# Side-chain replacements in an antibody Fv against ribosomal RNA methyltransferase H

The target is an archaeal ribosomal RNA large subunit methyltransferase H, or possibly one domain of it. The site spans helices and adjoining loops, where hydrophobic side chains lie among charged and polar ones. All structures and binding effects described here are computed, and none is measured.

Target sequence: MISILSIGSNKMFKPQELEYLARINRFIRAEVVEIKEDKSQREEEVIRKEGMALLAKIKDKKFFALDPKGITLSTESFAQLIRGRNDLIFVIGGANGLSEDVKKRAEKIISLSAMTFTHEIARVLILEQIYRALTIQKGMKYHK

Starting heavy and light variable domains: VH: EVQLLESGGGLVQPGGSLRLSCAASGFTSSFFLMNWVRQAPGKGLEWVSSILVPLGYTYYADSVKGRFTISRDNSKNTLYLQMNSLRAEDTAVYYCAGEDQYERDIVWGQGTTVTVSS VL: DIQMTQSPSSLSASVGDRVTITCRSSQRISNFYNWYQQKPGKAPKLLIFVNSNLQSGVPSRFRGSGSETDFTLTISGLQPEDSATYYCQQIKLFISTFGGGTKVEIK

The predicted pose of the binder on its target:
């Protein structure tokens, strides 16, 4: 099973998210789990509370964290990273990013691109990369 | 504010080539998807091509596939459309449009006119 | 190849009227639509994104709704500045298809 744990909702790019989820679900069960954005006024408190909510959902499971400072992987390297896994969890923070506690717990911290993106776009990009990795593993052609 | 400006339109004979440019100005690098959309005289809008900026993936309408090539120069914040083997039905105003991730809006240029005629 | 039908192709209405423009897909699939306004000699302007989300700065008299194959743009309390051509755009990943347009004229 593949799970995307994400702070917040996706409005503008929801169509792309749902399409890639549908494609992925033809291979393996996949879902996006949305966790509400924290409404505290202080950024530090928002980051801390959102991190706690993410870790409460993850419990003792392994996961990959998405962060701008993470390791940027090629499509092939990403496919190798996830190859042979039965359970995968990817974690995306809110507008203020992930807490240090979440990043320290992560199995690996990865980046999708050198460019800065909103969490709505990060969800679409990770799903596209997962789908692409699955098609590589199955020897399928996937043209852009 | 980000603005888009198309250029490179003109009159060309059937079978000819043109390259359209779309320059971005203002605060840059906010586009997730960049598009070419055309409008023939007195007709509706037609999607032509897109580029997914973060990954460089390109997409084409069936009517232009194999003849048109979309590309982007990151260093110049410029989008291109190379149009080859032009046909009369390619006659249109060509718009550049960018999907801005921060404003949740689509920024449009003013268009550049391509006329394919003997 | 999804065929889309936008109707009506034109309409004429009075200030204050409620008008409805419809886009219909030929296939029952996951359907997501944007709506645009275009005035003569101008580039299109986004009104509604992803079926029902009102774009910032767009008057609340514009409303998008619908499900599955039939999607509508409703203008409640038509104003003189609403005289324009309206387009729906179906979104499928990173490709799209525009409807044929609806010209709205004010009497």
């Amino acid at each position: 099973m593949i799970s995307i744990l994400s702070i917040g909702s996706n409005k503008m790019f929801k169509p792309q998210e749902l399409e890639y989820l549908a494609r992925i679900n033809r291979f393996i069960r996949a879902e996006v789990v949305e966790i509400k954005e924290d409404k505290s006024q202080r950024e530090e408190e928002v980051i801390r509370k959102e991190g706690m909510a993410l870790l409460a959902k993850i419990k003792d499971k392994k996961f990959f964290a998405l962060d701008p400072k993470g390791i940027t992987l090629s499509t092939e390297s990403f496919a190798q990273l996830i190859r042979g896994r039965n359970d995968l969890i990817f974690v995306i923070g809110g507008a203020n990013g992930l807490s240090e506690d979440v990043k320290k717990r992560a199995e690996k911290i990865i980046s999708l691109s050198a460019m800065t993106f909103t969490h709505e776009i990060a969800r679409v990009l990770i799903l596209e990369q997962i789908y692409r990795a699955l098609t590589i593993q199955k020897g399928m052609k996937y043209h852009k | 504010e980000v603005q888009l400006l198309e250029s490179g339109g003109g009159l060309v004979q059937p079978g000819g080539s043109l390259r359209l440019s779309c320059a971005a100005s203002g605060f840059t690098s906010s586009f997730f998807l960049m598009n070419w959309v055309r409008q023939a005289p007195g007709k509706g809008l037609e999607w032509v091509s897109s580029i997914l900026v973060p990954l460089g993936y390109t997409y084409y309408a069936d009517s232009v596939k194999g003849r048109f090539t979309i590309s982007r120069d990151n260093s110049k914040n410029t989008l291109y459309l190379q149009m080859n083997s032009l046909r009369a039905e390619d006659t249109a105003v060509y718009y550049c449009a960018g999907e801005d991730q921060y404003e949740r809006d689509i920024v449009w240029g003013q268009g550049t006119t391509v006329t394919v005629s003997s | 190849d999804i065929q889309m039908t936008q109707s009506p192709s034109s309409l004429s209405a009075s200030v204050g009227d409620r008008v409805t423009i419809t886009c219909r897909s030929s296939q029952r699939i996951s359907n997501f639509y944007n709506w645009y306004q275009q005035k003569p000699g101008k580039a299109p302007k986004l009104l509604i994104f992803v079926n029902s989300n009102l774009q910032s700065g767009v008057p609340s008299r514009f409303r998008g709704s619908g499900s599955e194959t039939d999607f509508t743009l409703t203008i409640s309390g038509l104003q003189p500045e609403d005289s324009a051509t309206y387009y729906c755009q179906q979104i499928k990943l990173f490709i799209s298809t525009f409807g044929g347009g609806t010209k709205v004229e004010i009497k």

Numbering is sequential along each chain and follows no antibody scheme. Binder residues are marked heavy or light, and each step is compared with the parent, the best design so far.

## Step 1

With threonine in place of heavy Ser29, asparagine in place of heavy Tyr59 and alanine in place of light Val50, predicted binding is far weaker. Light Val50, in CDR-L2, rests against target Met12 and Pro15, whereas the heavy residues contribute little contact. Alanine may be too small to cover this patch, but the variant cannot be placed reliably.

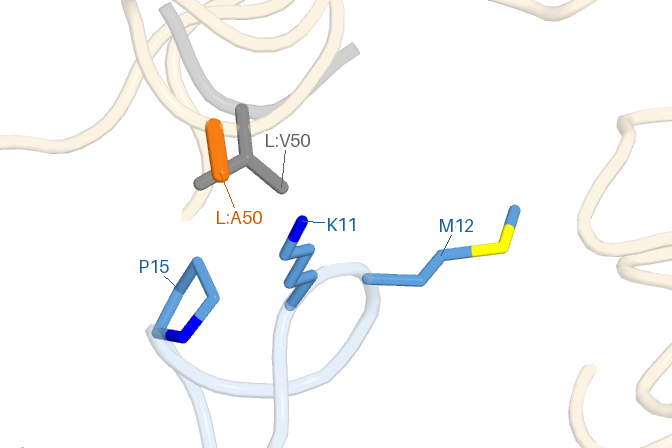
Alanine (orange) in place of light Val50 (gray), with target Lys11, Met12 and Pro15 (blue). Only one of the repeated predictions is pictured each time, with dashes for its possible hydrogen bonds; the text follows the consensus of the predictions, so the two can differ.

## Step 2

Valine in place of heavy Pro54, lysine in place of heavy Arg104 and arginine in place of light Lys92 are together computed to be highly unfavorable. In the parent, heavy Pro54 lies on target Phe117 and Leu125, and heavy Arg104 forms a salt bridge with target Glu120. Every charge is conserved, and the new pose is too uncertain to reveal a cause.

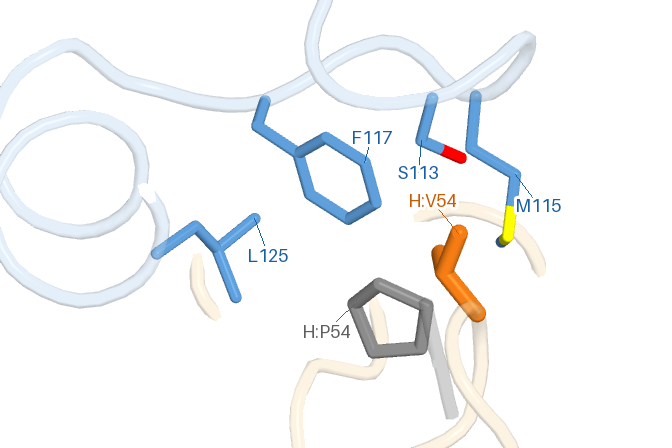
Valine in place of heavy Pro54, overlaid on the parent's pose, with target Phe117 and Leu125.

## Step 3

Methionine in place of heavy Phe32, arginine in place of light Lys92 and isoleucine in place of light Phe94 are predicted to impair binding severely. The parent's heavy ring contacts target Phe13, Ile121 and Leu125, and its light ring meets target Gln16, Tyr20 and Val124. Aliphatic side chains may fill these spaces poorly, although no dependable pose emerges.

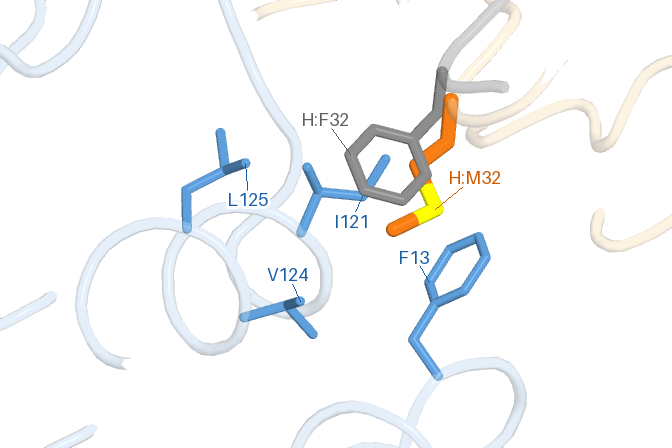
Methionine in place of heavy Phe32, with target Phe13, Ile121 and Leu125.

## Step 4

With valine in place of heavy Glu99, threonine in place of heavy Asp105 and arginine in place of light Lys92, the modelled interface improves greatly. In CDR-H3, valine packs against target Phe13, which glutamate only grazes, while threonine, like aspartate, just brushes target Met12. In CDR-L3, arginine turns a marginal contact with target Glu19 into a salt bridge, despite the nearby positive charge of target Arg23.

Since that arginine also appears in steps 2 and 3, removing acidic groups beside a hydrophobic target loop is a plausible explanation, though no replacement is isolated. All three are carried forward.

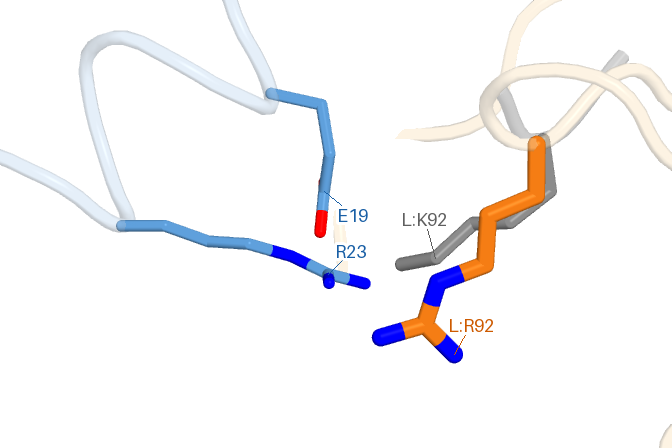
Arginine in place of light Lys92, with target Glu19 and Arg23.

## Step 5

Isoleucine in place of heavy Val53 and phenylalanine in place of both heavy Leu55 and heavy Tyr102 leave predicted binding essentially unchanged. Each keeps its target partners: Met115 for the first, Leu125 and Gln129 for the second, and Thr118 for the third. Heavy Phe55 also reaches target Leu112, without net benefit, and the parent is retained.

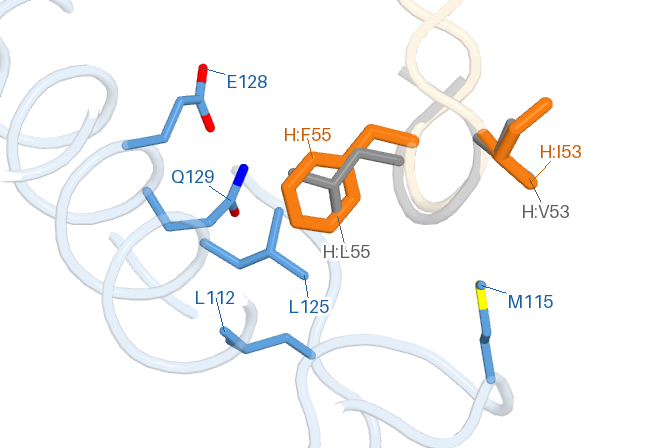
Phenylalanine and isoleucine in place of heavy Leu55 and Val53, with target Leu112, Met115 and Leu125.

## Step 6

With aspartate in place of heavy Tyr57, alanine in place of light Asn53 and leucine in place of light Arg92, the modelled interaction gets much weaker. The CDR-H2 tyrosine lies against target Glu128 and Arg132 and hydrogen-bonds to Thr75 and Arg132. Aspartate pairs with target Arg132 but brings negative charge close to Glu128, while leucine gives up the salt bridge to target Glu19. Both electrostatic changes may contribute.

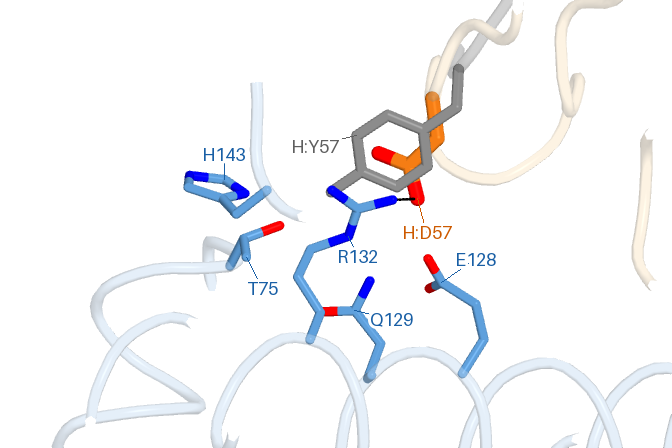
Aspartate in place of heavy Tyr57, with target Thr75, Glu128 and Arg132.

## Step 7

Tryptophan in place of both heavy Phe32 and heavy Arg104, with valine in place of light Phe49, is computed to be unfavorable. Heavy Trp32 merely retains target Phe13 and Ile121, and heavy Trp104 trades the salt bridge to target Glu120 for packing against Lys11 and Met12. The smaller valine, in the light framework, hardly reaches target Met12.

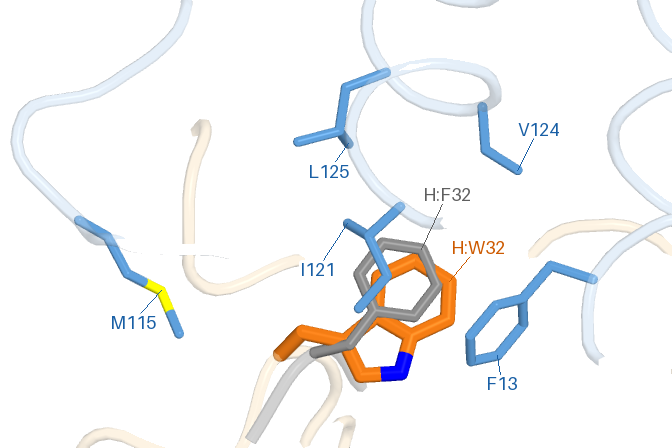
Tryptophan in place of heavy Phe32, with target Phe13 and Ile121.

## Step 8

With tryptophan in place of heavy Phe32, asparagine in place of heavy Arg104 and tyrosine in place of light Val50, the modelled interface deteriorates. Tyrosine adds contact with target Phe13 and a hydrogen bond to Gln16. As in step 7, however, the bridge to target Glu120 disappears, heavy Val99 leaves target Phe13, and light Phe94 leaves target Gln16. Larger rings may be displacing their neighbours.

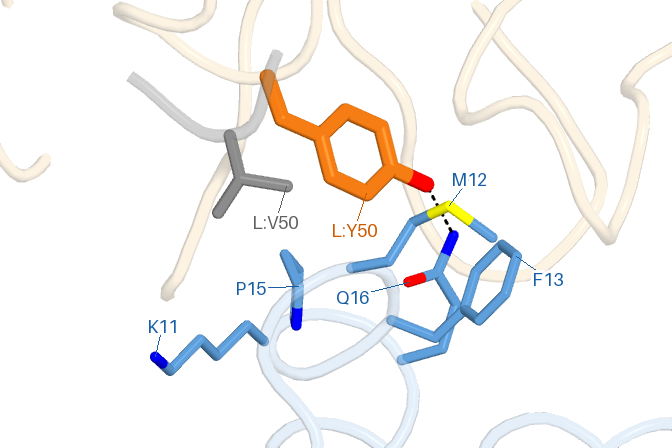
Tyrosine in place of light Val50, with target Met12, Phe13, Pro15 and Gln16.

## Step 9

Lysine in place of heavy Ser30, leucine in place of light Phe32 and valine in place of light Leu93 make predicted binding far weaker. Light Leu93 sits against target Glu19 and Tyr20, its backbone hydrogen-bonded to Gln16, whereas the shorter valine only skims Gln16. Light Leu32 meets target Gln16 instead of Pro15 and Leu18. Heavy position 30 has no lasting contact either way, suggesting that the loss arises in the light chain.

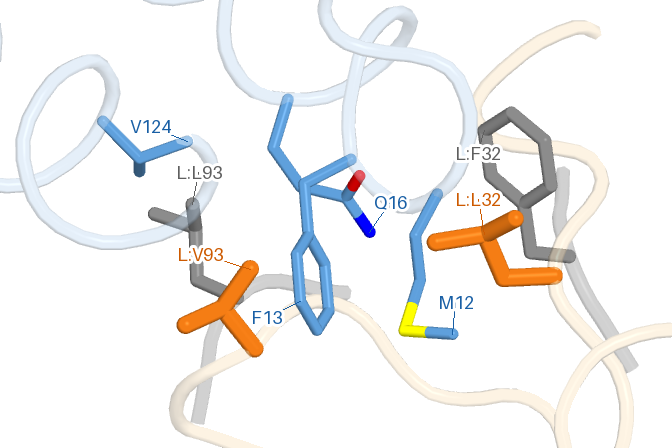
Valine and leucine in place of light Leu93 and Phe32, the parent overlaid on the new pose, with target Phe13 and Gln16.

## Step 10

Tyrosine in place of heavy Ser30, alanine in place of heavy Thr105 and glutamate in place of light Leu93 are predicted to impair binding greatly. Of the original residues, only the leucine engages the target substantially. Glutamate there might repel target Glu19, but the variant's placement is unresolved.

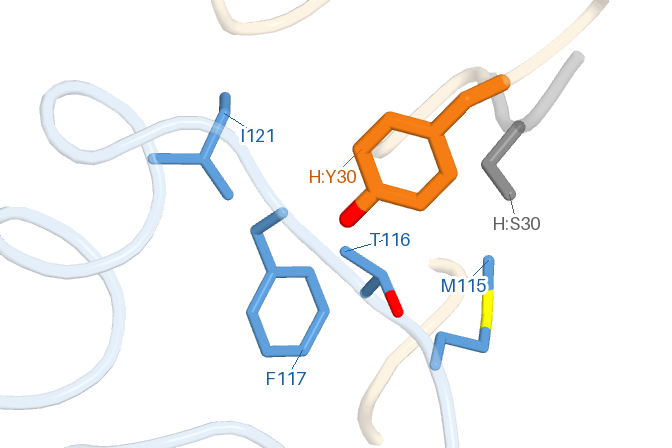
Tyrosine in place of heavy Ser30, overlaid on the parent's pose, with target Met115, Thr116 and Phe117.

## Step 11

With histidine in place of heavy Phe31, isoleucine in place of heavy Leu55 and threonine in place of light Leu93, the modelled interface deteriorates sharply. The pose shifts: isoleucine meets target Glu128 instead of Leu125 and Gln129, and neither histidine nor threonine holds a stable contact. Beta-branched side chains may be poor substitutes for these leucines.

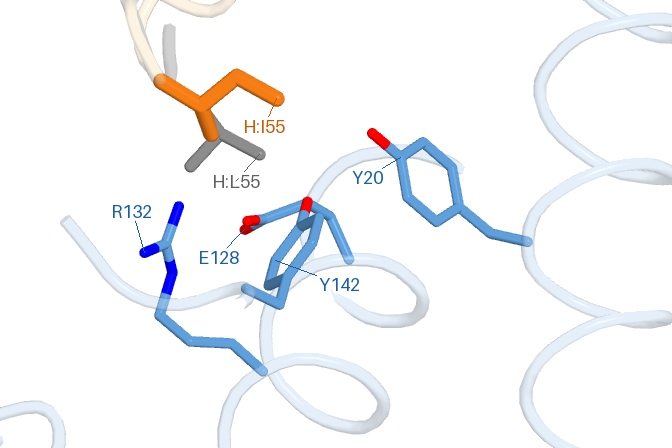
Isoleucine in place of heavy Leu55, the parent overlaid on the new pose, with target Glu128 and Arg132.

## Step 12

Glutamine in place of heavy Pro54, aspartate in place of heavy Tyr59 and histidine in place of heavy Gln101 weaken the modelled interaction. Histidine stays against target Thr118 and Ile121 but lacks the parent's hydrogen bond to the Thr118 backbone. Heavy Gln54 gains target Met115 while losing Leu125 and a backbone hydrogen bond to Ser113. The new packing apparently does not compensate.

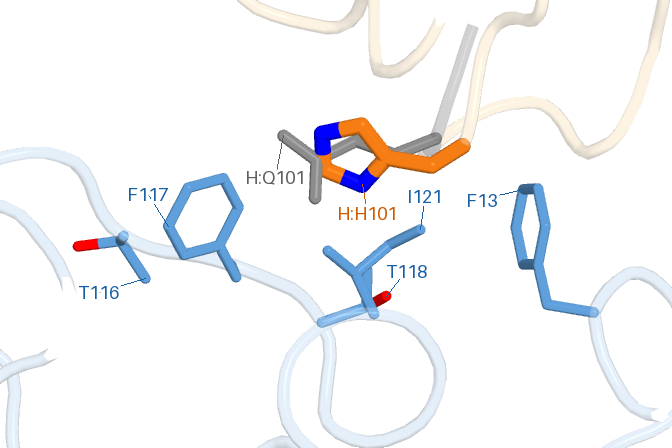
Histidine in place of heavy Gln101, with target Phe13, Thr118 and Ile121.

## Step 13

Phenylalanine in place of both heavy Leu55 and light Leu93, with alanine in place of heavy Tyr57, is computed to be strongly unfavorable. Alanine cannot supply the tyrosine's hydrogen bonds, and light Phe93 keeps only a glancing contact with target Glu19. Heavy Phe55 broadens its packing and is tolerated in step 5, so the other replacements are likelier causes.

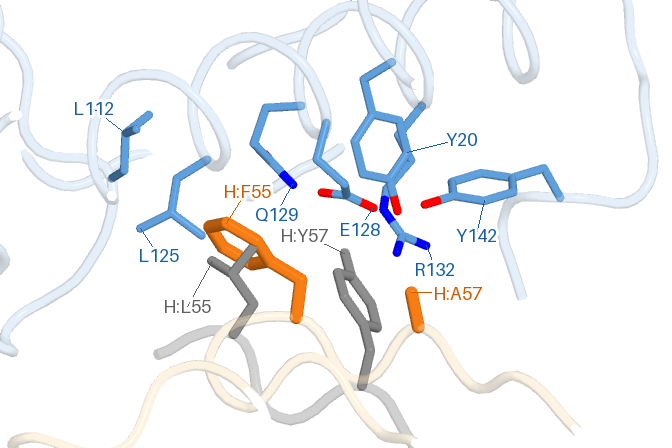
Phenylalanine and alanine in place of heavy Leu55 and Tyr57, with target Leu125, Glu128 and Arg132.

## Step 14

With valine in place of heavy Pro54, phenylalanine in place of heavy Leu55 and leucine in place of light Ser30, predicted binding is stronger. In CDR-L1, leucine reaches target Leu18 and Glu19, where serine has no steady partner. Both heavy replacements keep target Leu125, although valine gives up Phe117 and the hydrogen bond to Ser113, and heavy Tyr57 loses its bond to target Thr75. The added hydrophobic contact may outweigh these losses, but it is not tested alone. This variant becomes the parent.

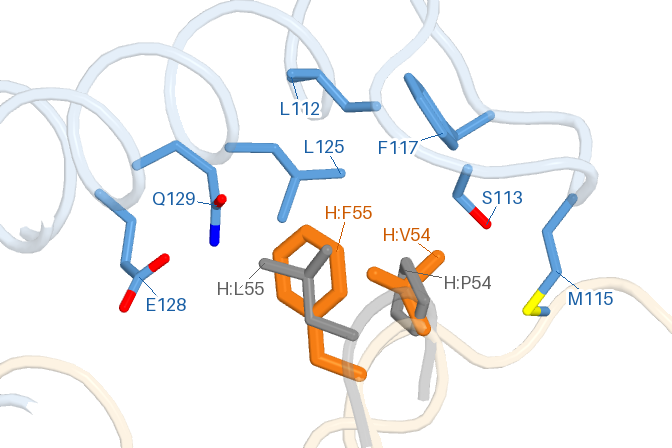
Phenylalanine and valine in place of heavy Leu55 and Pro54, with target Phe117, Leu125 and Gln129.

## Step 15

Glutamate in place of heavy Tyr102, arginine in place of light Phe32 and leucine in place of light Phe94 make the modelled interaction far weaker. The parent's rings cover, respectively, target Thr118, Pro15 with Leu18, and Gln16 with Tyr20. Charged or smaller side chains probably suit these surfaces less well, though no trustworthy pose confirms this.

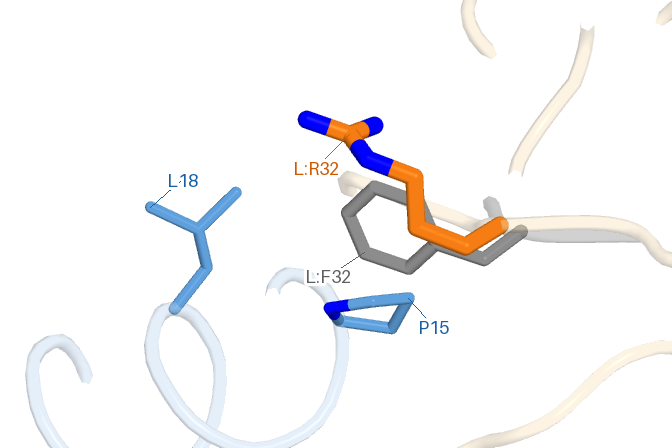
Arginine in place of light Phe32, with target Pro15 and Leu18.

## The final design and the target's preferences

The best design is that of step 14, whose predicted binding is far stronger than at the start. It carries heavy Val54, Phe55, Val99 and Thr105 with light Leu30 and Arg92, and its interface is modelled with confidence.

Final sequence: VH: EVQLLESGGGLVQPGGSLRLSCAASGFTSSFFLMNWVRQAPGKGLEWVSSILVVFGYTYYADSVKGRFTISRDNSKNTLYLQMNSLRAEDTAVYYCAGVDQYERTIVWGQGTTVTVSS VL: DIQMTQSPSSLSASVGDRVTITCRSSQRILNFYNWYQQKPGKAPKLLIFVNSNLQSGVPSRFRGSGSETDFTLTISGLQPEDSATYYCQQIRLFISTFGGGTKVEIK

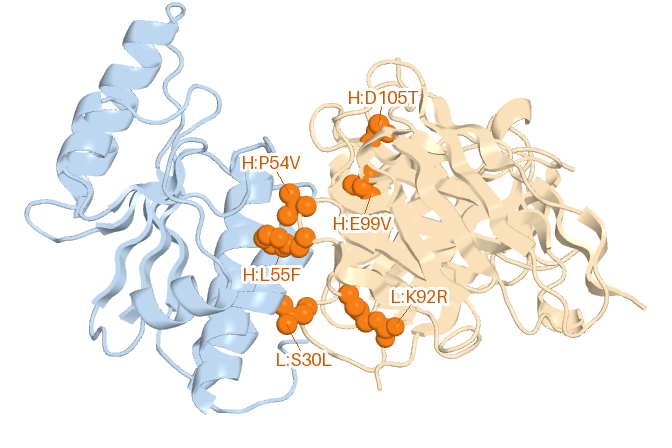
The final complex, with the target pale blue, the binder pale orange and side chains that differ from the start as orange spheres.

The predictions favor broad hydrophobic coverage. On the heavy chain, this means Phe32 and Val99 against target Phe13, and nonpolar residues at positions 53 to 55 against target Met115 and Leu125. On the light chain, Leu30, Phe32, Phe49, Val50, Leu93 and Phe94 cover the target stretch from Lys11 to Tyr20. The favored polar anchors are heavy Tyr57 to target Arg132, heavy Gln101 to the target Thr118 backbone, and heavy Arg104 to target Glu120. Light Arg92 can pair with target Glu19, although that bridge is not evident in the final model.

Because replacements come in groups, the cautions are inferences. The predictions disfavor replacing light Leu93 or the polar anchors, removing the light chain's interface rings, enlarging heavy Phe32 to tryptophan, and placing acidic side chains beside target Phe13, Glu19 or Glu128.